The surface this binder covered on its target, a phage tail assembly protein from Kaistia, was a mostly helical patch with an adjoining loop. A phenylalanine, an isoleucine and several leucines gave it a hydrophobic center, with acidic side chains toward either end. The structures and binding effects described here were all predicted by computation, and none was measured in an experiment.

Target sequence: MSLGKKTKLPKKPTPPVAAFTDTRRPGVAAAEPNHRPVRLLELTVEERDELEPQQALVIDAVGRECFRGLTIAESLEFLTLRRLGLDNDDLNFLKLIQLGDLHEAAQKRFHAS

Starting minibinder, 65 residues: SREMKRRILATLRANHQEASGYLRFITQLIINDLLASGVSEEEIARLEKLAKRIGRIIPELRAQQ

Predicted structure:
């Protein structure tokens, strides 16, 4: 099977089940800094590949992964709304834009020189 | 159809000029999707609904500040 070491999952938003996330197949056991357990957002590989290079994800004070500029509750809502896309009604789409504005403002401040 | 695609694109470009912030970003992504080769008629119809929604949302965002 030509799957490679890390499993490339389909783009569909499936629940992250025992299908391997990009966690921790690196042979370098814990050579990275000693990360305390954190609670990551349940992102697909595709979503994480989009967001991490932009440094769009941060760990809050209690160890939960959030979109920069958003609380964990807002981050979970933002993720849901992003995934619904065209299936959002008008009110949900408005909320998506409002949360996106908060996130993008924080991203802009972070990337400003 | 090509004519429908062109009409939706004109609407999206007008919306893009009036949008700001995250909505402007979203509108550009939709424009890019519409311009991609191989867009199905079903996807074009979906994008038309989204273009109309964006047009409705712009004034609501301005009213809410």
């Amino acid at each position: 099977m030509s799957l490679g070491k890390k499993t490339k999952l389909p783009k569909k938003p499936t629940p992250p089940v025992a299908a391997f996330t990009d966690t921790r197949r690196p042979g370098v056991a814990a050579a990275e800094p000693n990360h305390r357990p954190v609670r990551l957002l349940e992102l697909t590989v595709e979503e994480r590949d989009e967001l991490e290079p932009q440094q769009a994800l941060v760990i809050d004070a209690v160890g939960r992964e959030c979109f920069r500029g958003l609380t964990i509750a807002e981050s979970l809502e933002f993720l849901t709304l992003r995934r619904l896309g065209l299936d959002n009604d008008d009110l949900n789409f408005l909320k998506l834009i409002q949360l996106g504005d908060l996130h993008e403002a924080a991203q802009k401040r972070f990337h400003a020189s | 159809s090509r004519e429908m695609k062109r009409r939706i694109l004109a609407t999206l470009r007008a919306n893009h000029q009036e949008a700001s912030g995250y909505l402007r970003f979203i509108t550009q992504l939709i424009i890019n999707d519409l311009l991609a080769s191989g867009v199905s008629e079903e996807e074009i119809a979906r994008l038309e609904k989204l273009a109309k929604r964006i047009g409705r949302i712009i004034p609501e965002l301005r009213a809410q500040q």

The binder met this patch with its second and third helices. Each variant was compared with the parent sequence, meaning the best design up to that point.

The p.Leu23Ile variant's predicted affinity for the target decreased. Leu23, in binder helix 2, had rested against target Phe93 and Ile97, whereas isoleucine reached only Ile97. The binder also shifted, and its Leu50 lost contact with Phe93. The two side chains are the same size, so moving the branch closer to the backbone probably made the shape a poorer fit.

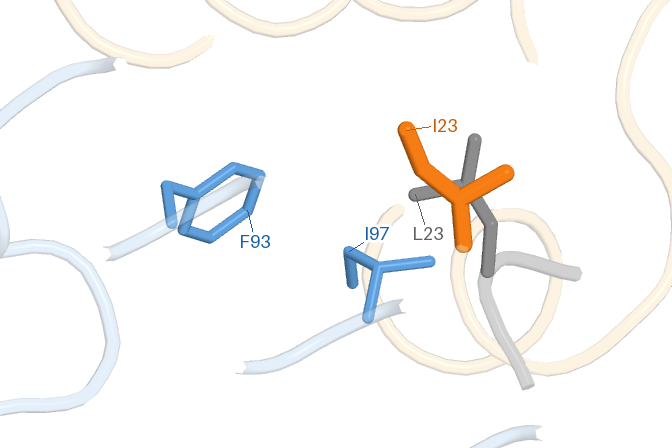
Close-up of p.Leu23Ile, with the old side chain in gray, the new one in orange, and target Phe93 and Ile97 in blue. Throughout, dashed lines are the polar contacts of just the one model drawn; the text goes by what most predictions agree on, which may be fewer bonds.

For p.Gly21Tyr, the computed strength of binding shrank sharply. Gly21 sat in the binder loop just before helix 2 and only grazed target Asp101. With tyrosine there, no reliable binding arrangement emerged. The ring may have lacked room, or the loop may have needed a backbone conformation that glycine adopts more easily.

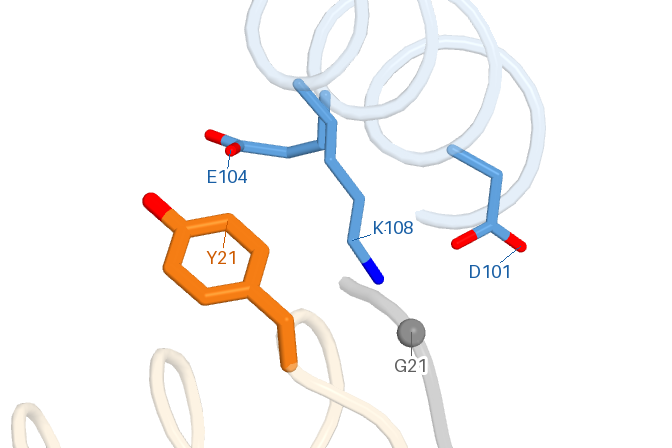
The p.Gly21Tyr variant laid onto the parent's pose, with target Asp101, Glu104 and Lys108.

Predicted affinity after p.Ile57Ala improved. In binder helix 3, Ile57 had touched target Phe93 and Leu94. Alanine kept only the Phe93 contact, and binder Glu60 now lay against Leu94. A small, helix-favoring side chain plausibly let this stretch settle more comfortably on the target. This variant became the parent sequence.

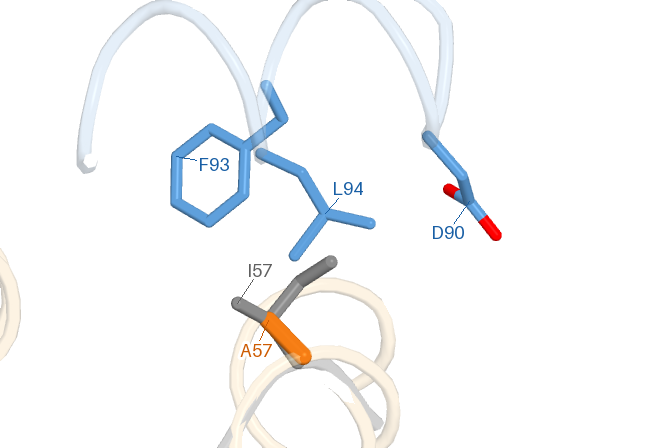
The p.Ile57Ala mutation beside target Asp90, Phe93 and Leu94.

The variant combining p.Leu23Phe, p.Ile54Gly and p.Arg56Leu had a greatly decreased predicted affinity. In the parent, binder Leu23 had contacted target Phe93 and Ile97, while in helix 3 Ile54 met Phe93 and Arg56 formed a salt bridge with target Asp90. The variant could not be placed with confidence. Extra bulk at 23, a helix-weakening glycine at 54 and the lost charge at 56 were all possible causes, and this variant could not separate them.

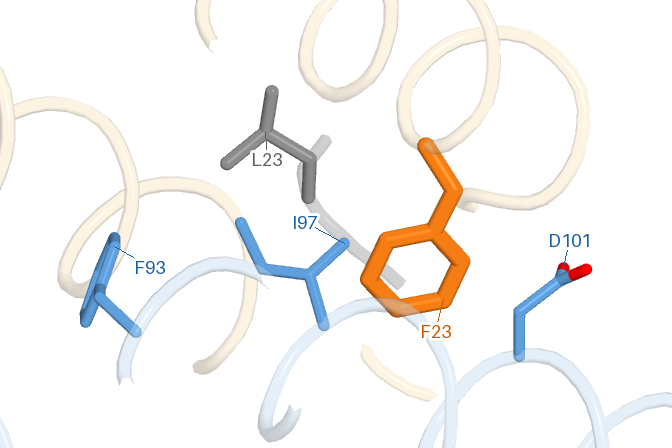
The p.Leu23Phe mutation with target Phe93, Ile97 and Asp101.

With p.Leu23Val, p.Arg46Glu and p.Arg53Lys together, modelled binding strength fell steeply. The binder moved, and its Val23 kept target Ile97 but lost Phe93. In helix 3, Glu46 still touched target Leu86, though it put a negative charge near an acidic loop. Lys53 preserved the arginine's hydrogen bond to the target Asn88 backbone, its salt bridge with Asp90 and its contact with Phe93, but no longer packed against Asp89 and Asp90. Any of these changes might have contributed.

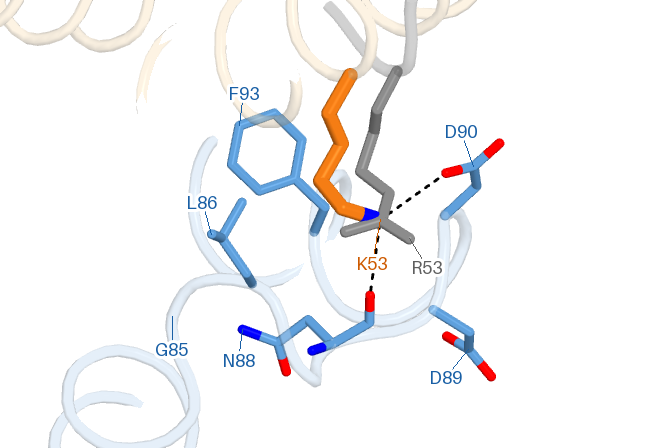
The p.Arg53Lys mutation among target Leu86, Asn88, Asp89, Asp90 and Phe93.

Expected affinity after p.Ile54Gln was much reduced. Binder Ile54 had leaned on the ring of target Phe93, and the glutamine variant gave no trustworthy pose. A likely reason is that a polar amide in a hydrophobic contact gives up hydrogen bonds to water without finding replacements.

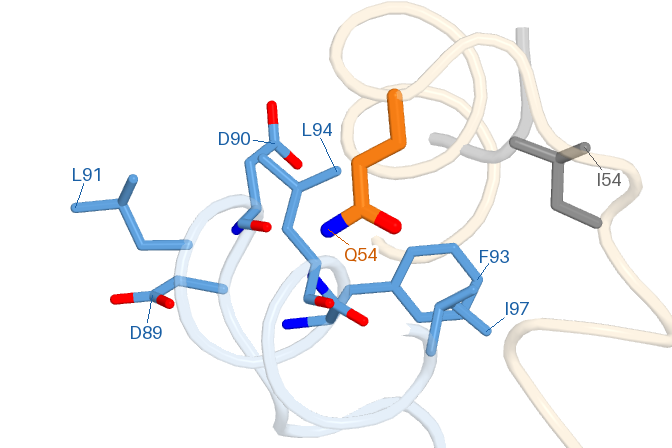
The p.Ile54Gln variant overlaid on the parent's pose, near target Asp90, Phe93, Leu94 and Ile97.

The p.Leu61Lys variant's computed affinity decreased severely. Leu61, toward the end of binder helix 3, had covered target Leu94 and Ile97. With lysine, the binder's position became uncertain. Those hydrophobic neighbors offered nothing to pair with a positive charge, which may explain the loss.

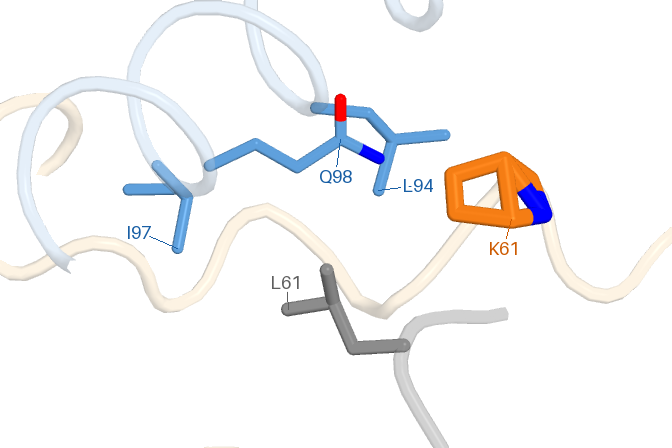
The p.Leu61Lys variant set on the parent's pose, with target Leu94, Ile97 and Gln98.

For p.Ile54Val, the predicted strength of binding persisted at about the same level. Valine touched target Phe93 just as isoleucine had. Set beside the glutamine result, this suggested that hydrophobic character mattered more at binder position 54 than isoleucine's extra carbon. The parent sequence kept Ile54.

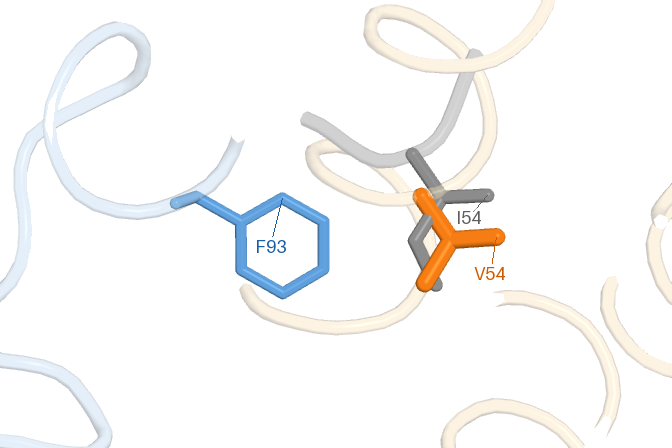
The p.Ile54Val mutation next to target Phe93.

Modelled affinity after p.Tyr22His was heavily reduced. Tyr22, in binder helix 2, had spread across target Phe78, Leu96, Ile97, Gly100, Asp101 and Glu104, with a backbone hydrogen bond to Asp101. Histidine kept that bond and added hydrogen bonding to Glu104, but lost the packing against Phe78, Leu96 and Asp101. The new polar interactions apparently could not make up for the coverage of the larger ring.

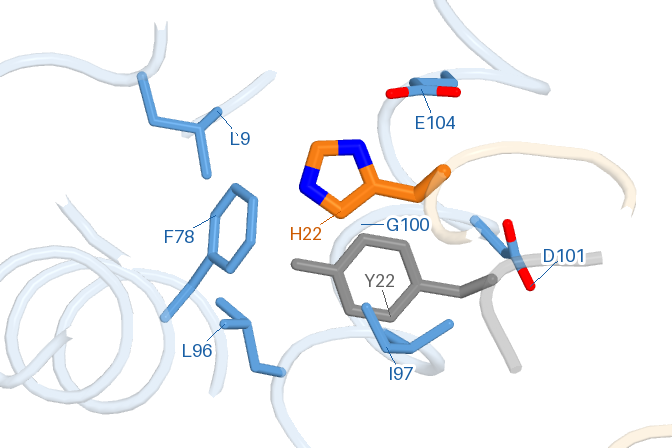
The p.Tyr22His mutation with target Phe78, Leu96, Ile97, Gly100, Asp101 and Glu104.

The p.Arg56Ile variant's predicted affinity dropped far below the parent's. Binder Arg56 had paired with target Asp90, a salt bridge that isoleucine cannot make, and no dependable complex was obtained. This pointed to a need for the charge pair, and it fit the poor showing of the earlier combination containing p.Arg56Leu.

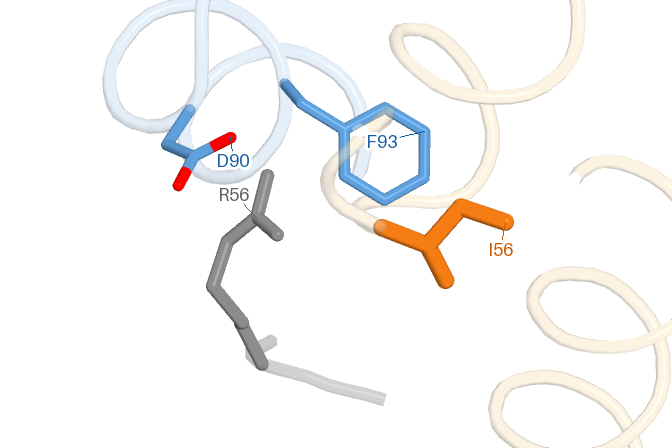
The p.Arg56Ile variant laid over the parent's pose, with target Asp90 and Phe93.

For p.Ala57Met, the expected strength of binding shrank a great deal. Methionine reached target Leu94 as well as Phe93, and binder Ile30 picked up target Leu86. However, binder Glu60 lost Leu94 and binder Arg53 lost target Asp89. Like the original isoleucine, a side chain large enough to reach Leu94 from position 57 seemed to interfere with its neighbors' fit.

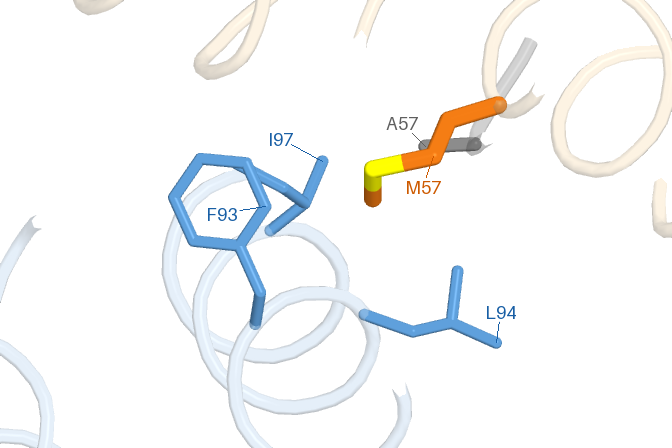
The p.Ala57Met mutation facing target Phe93, Leu94 and Ile97.

Computed affinity after p.Glu60Val improved. This helix 3 position contacted target Leu94 both before and after, but valine offered the leucine a wholly nonpolar partner. The pose also shifted: binder Ile26 met target Leu86, while binder Arg46 left Leu86 to lie against target Asp87 and form a salt bridge with it. The gain could have come from the hydrophobic match, the repositioning, or the removal of a negative charge facing an acidic surface. The mutation joined p.Ile57Ala in the parent sequence.

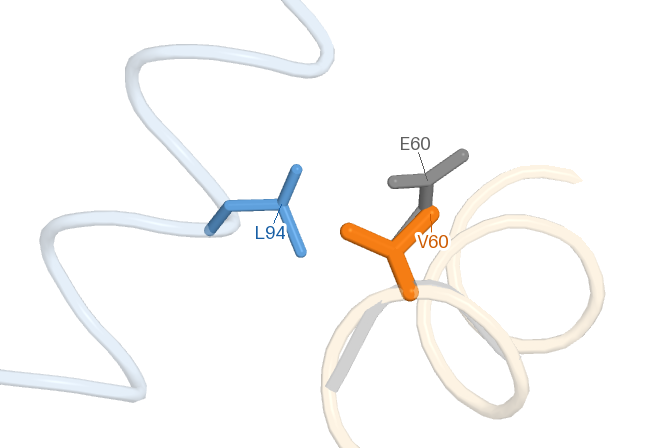
The p.Glu60Val mutation at target Leu94, with the previous binder laid onto the new pose.

The variant carrying p.Ile30Val, p.Leu47Ala and p.Lys49Arg showed increased predicted affinity. In binder helix 2, Ile30 had by now come to rest on target Leu86, which valine only brushed. In helix 3, alanine gave up Leu47's marginal contact with target Thr7, and Arg49 formed a salt bridge with target Asp87 where lysine had had no consistent partner. Binder Leu50 also gained Asp87, while Arg46 lost its salt bridge there and Arg53 lost its packing against target Asp90. The new charge pair was an appealing explanation, but none of the mutations was tested alone. All three were carried forward.

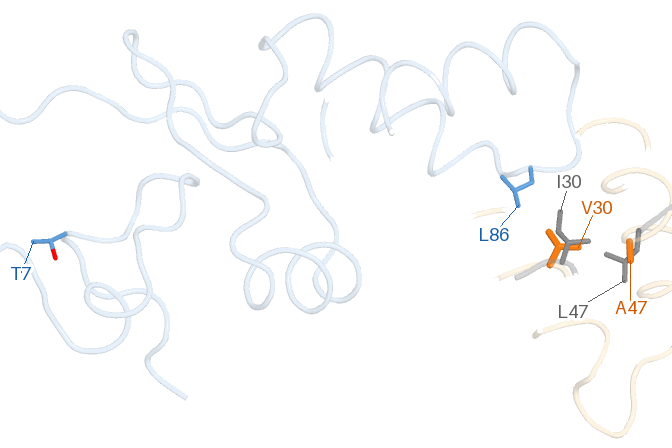
The p.Ile30Val and p.Leu47Ala mutations with target Thr7 and Leu86.

With p.Ala10Lys, p.Leu50Ile and p.Ala57Val, modelled binding strength stayed about the same. Position 10, in binder helix 1, made no lasting target contact in either form. Ile50 kept the leucine's contacts with target Leu86 and Asp87, and binder Arg53 regained its packing on Asp90. Val57, like alanine, touched target Phe93 without reaching Leu94, which may be why it was tolerated, although offsetting effects could not be excluded. The parent sequence was retained.

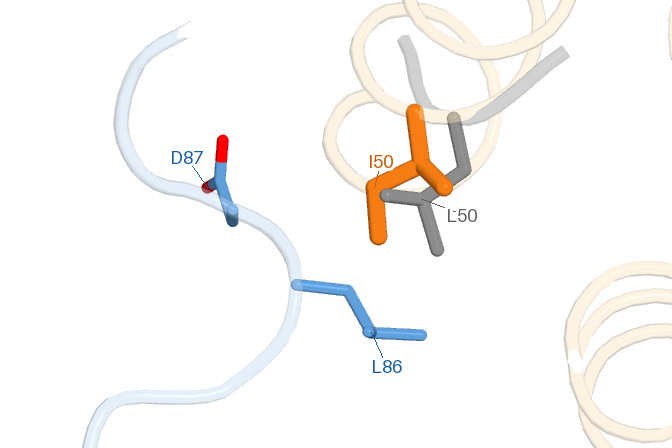
The p.Leu50Ile mutation beside target Leu86 and Asp87.

Predicted affinity after p.Leu61Lys, this time made in the updated parent, was again greatly reduced. Binder Leu61 had still been covering target Leu94 and Ile97, and lysine again left the binding arrangement unresolved. Having Val60 against Leu94 evidently did not make the leucine dispensable.

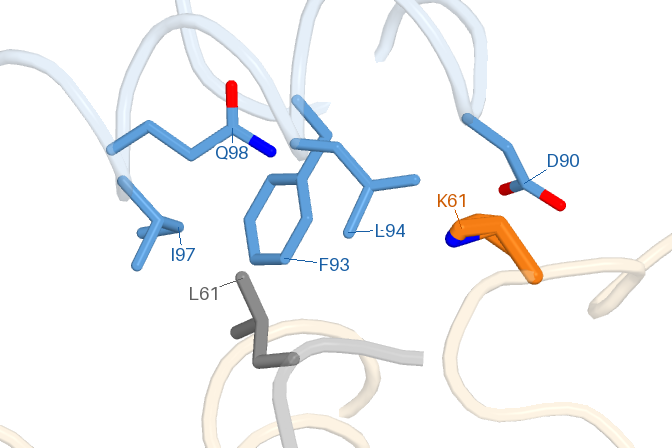
The p.Leu61Lys variant on the updated parent's pose, with target Asp90, Phe93, Leu94, Ile97 and Gln98.

The p.Leu61Ser variant's expected affinity decreased drastically. Serine is short and polar, a poor substitute for a leucine spanning target Leu94 and Ile97, and the binder found no convincing placement. Since serine is uncharged, the loss of hydrophobic packing was the simplest explanation common to both substitutions at position 61.

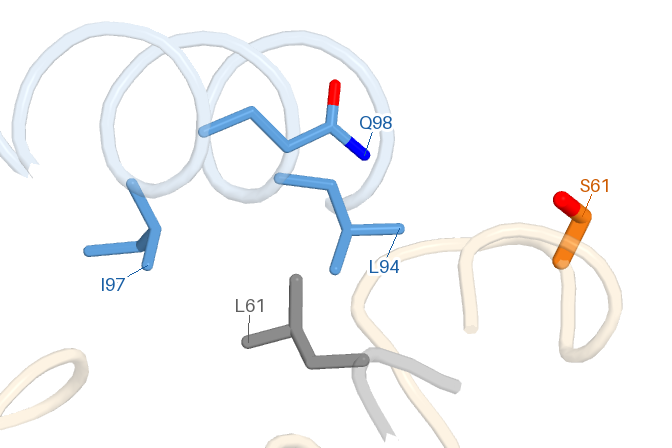
The p.Leu61Ser variant superposed on the parent's pose, with target Leu94, Ile97 and Gln98.

The best design overall carried p.Ile30Val, p.Leu47Ala, p.Lys49Arg, p.Ile57Ala and p.Glu60Val. Its predicted binding was far better than that of the starting design, and its interface was modelled with confidence.

Final sequence: SREMKRRILATLRANHQEASGYLRFITQLVINDLLASGVSEEEIARAERLAKRIGRAIPVLRAQQ

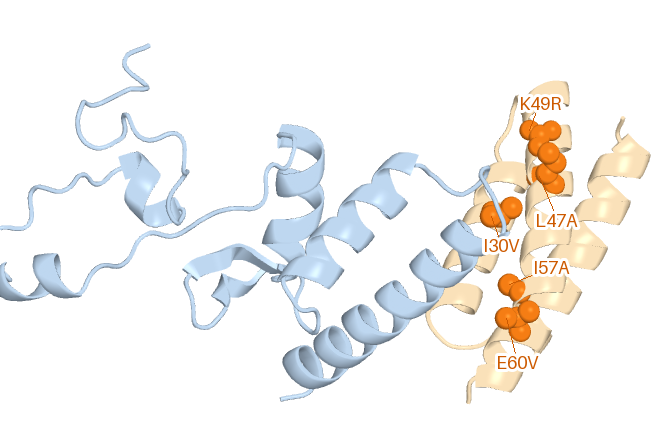
The whole final complex, with the target in pale blue, the binder in pale orange, and side chains that differ from the start as orange spheres.

Taken together, the predictions favored well-fitted hydrophobic side chains over target Phe93, Leu94 and Ile97. On the binder, that meant leucine at 23 and 61, isoleucine or valine at 54, and valine rather than glutamate at 60, with Ile26 adding contacts to target Leu86, Phe93 and Ile97. Position 57 did best when small, with alanine preferred to isoleucine or methionine and valine tolerated in one combination. Binder Tyr22 supplied a broad aromatic face from target Ile97 to Glu104, with glycine favored just before it.

At the acidic loop and the start of the target helix, the favored design presented arginines. Binder Arg49 paired with target Asp87, and Arg53 and Arg56 with Asp90, while Arg53 also hydrogen-bonded to the backbone of target Leu86 and Asn88. Of these, only Arg56 was tested by a single mutation. Binder Arg46 and Leu50 lay along the same loop, and Gln64 hydrogen-bonded to target Gln98 farther along the helix. The changes the predictions argued against were polar or charged residues at binder positions 54 and 61, bulk at 21 and 57, histidine at 22, branching near the backbone at 23, and a hydrophobic replacement for Arg56.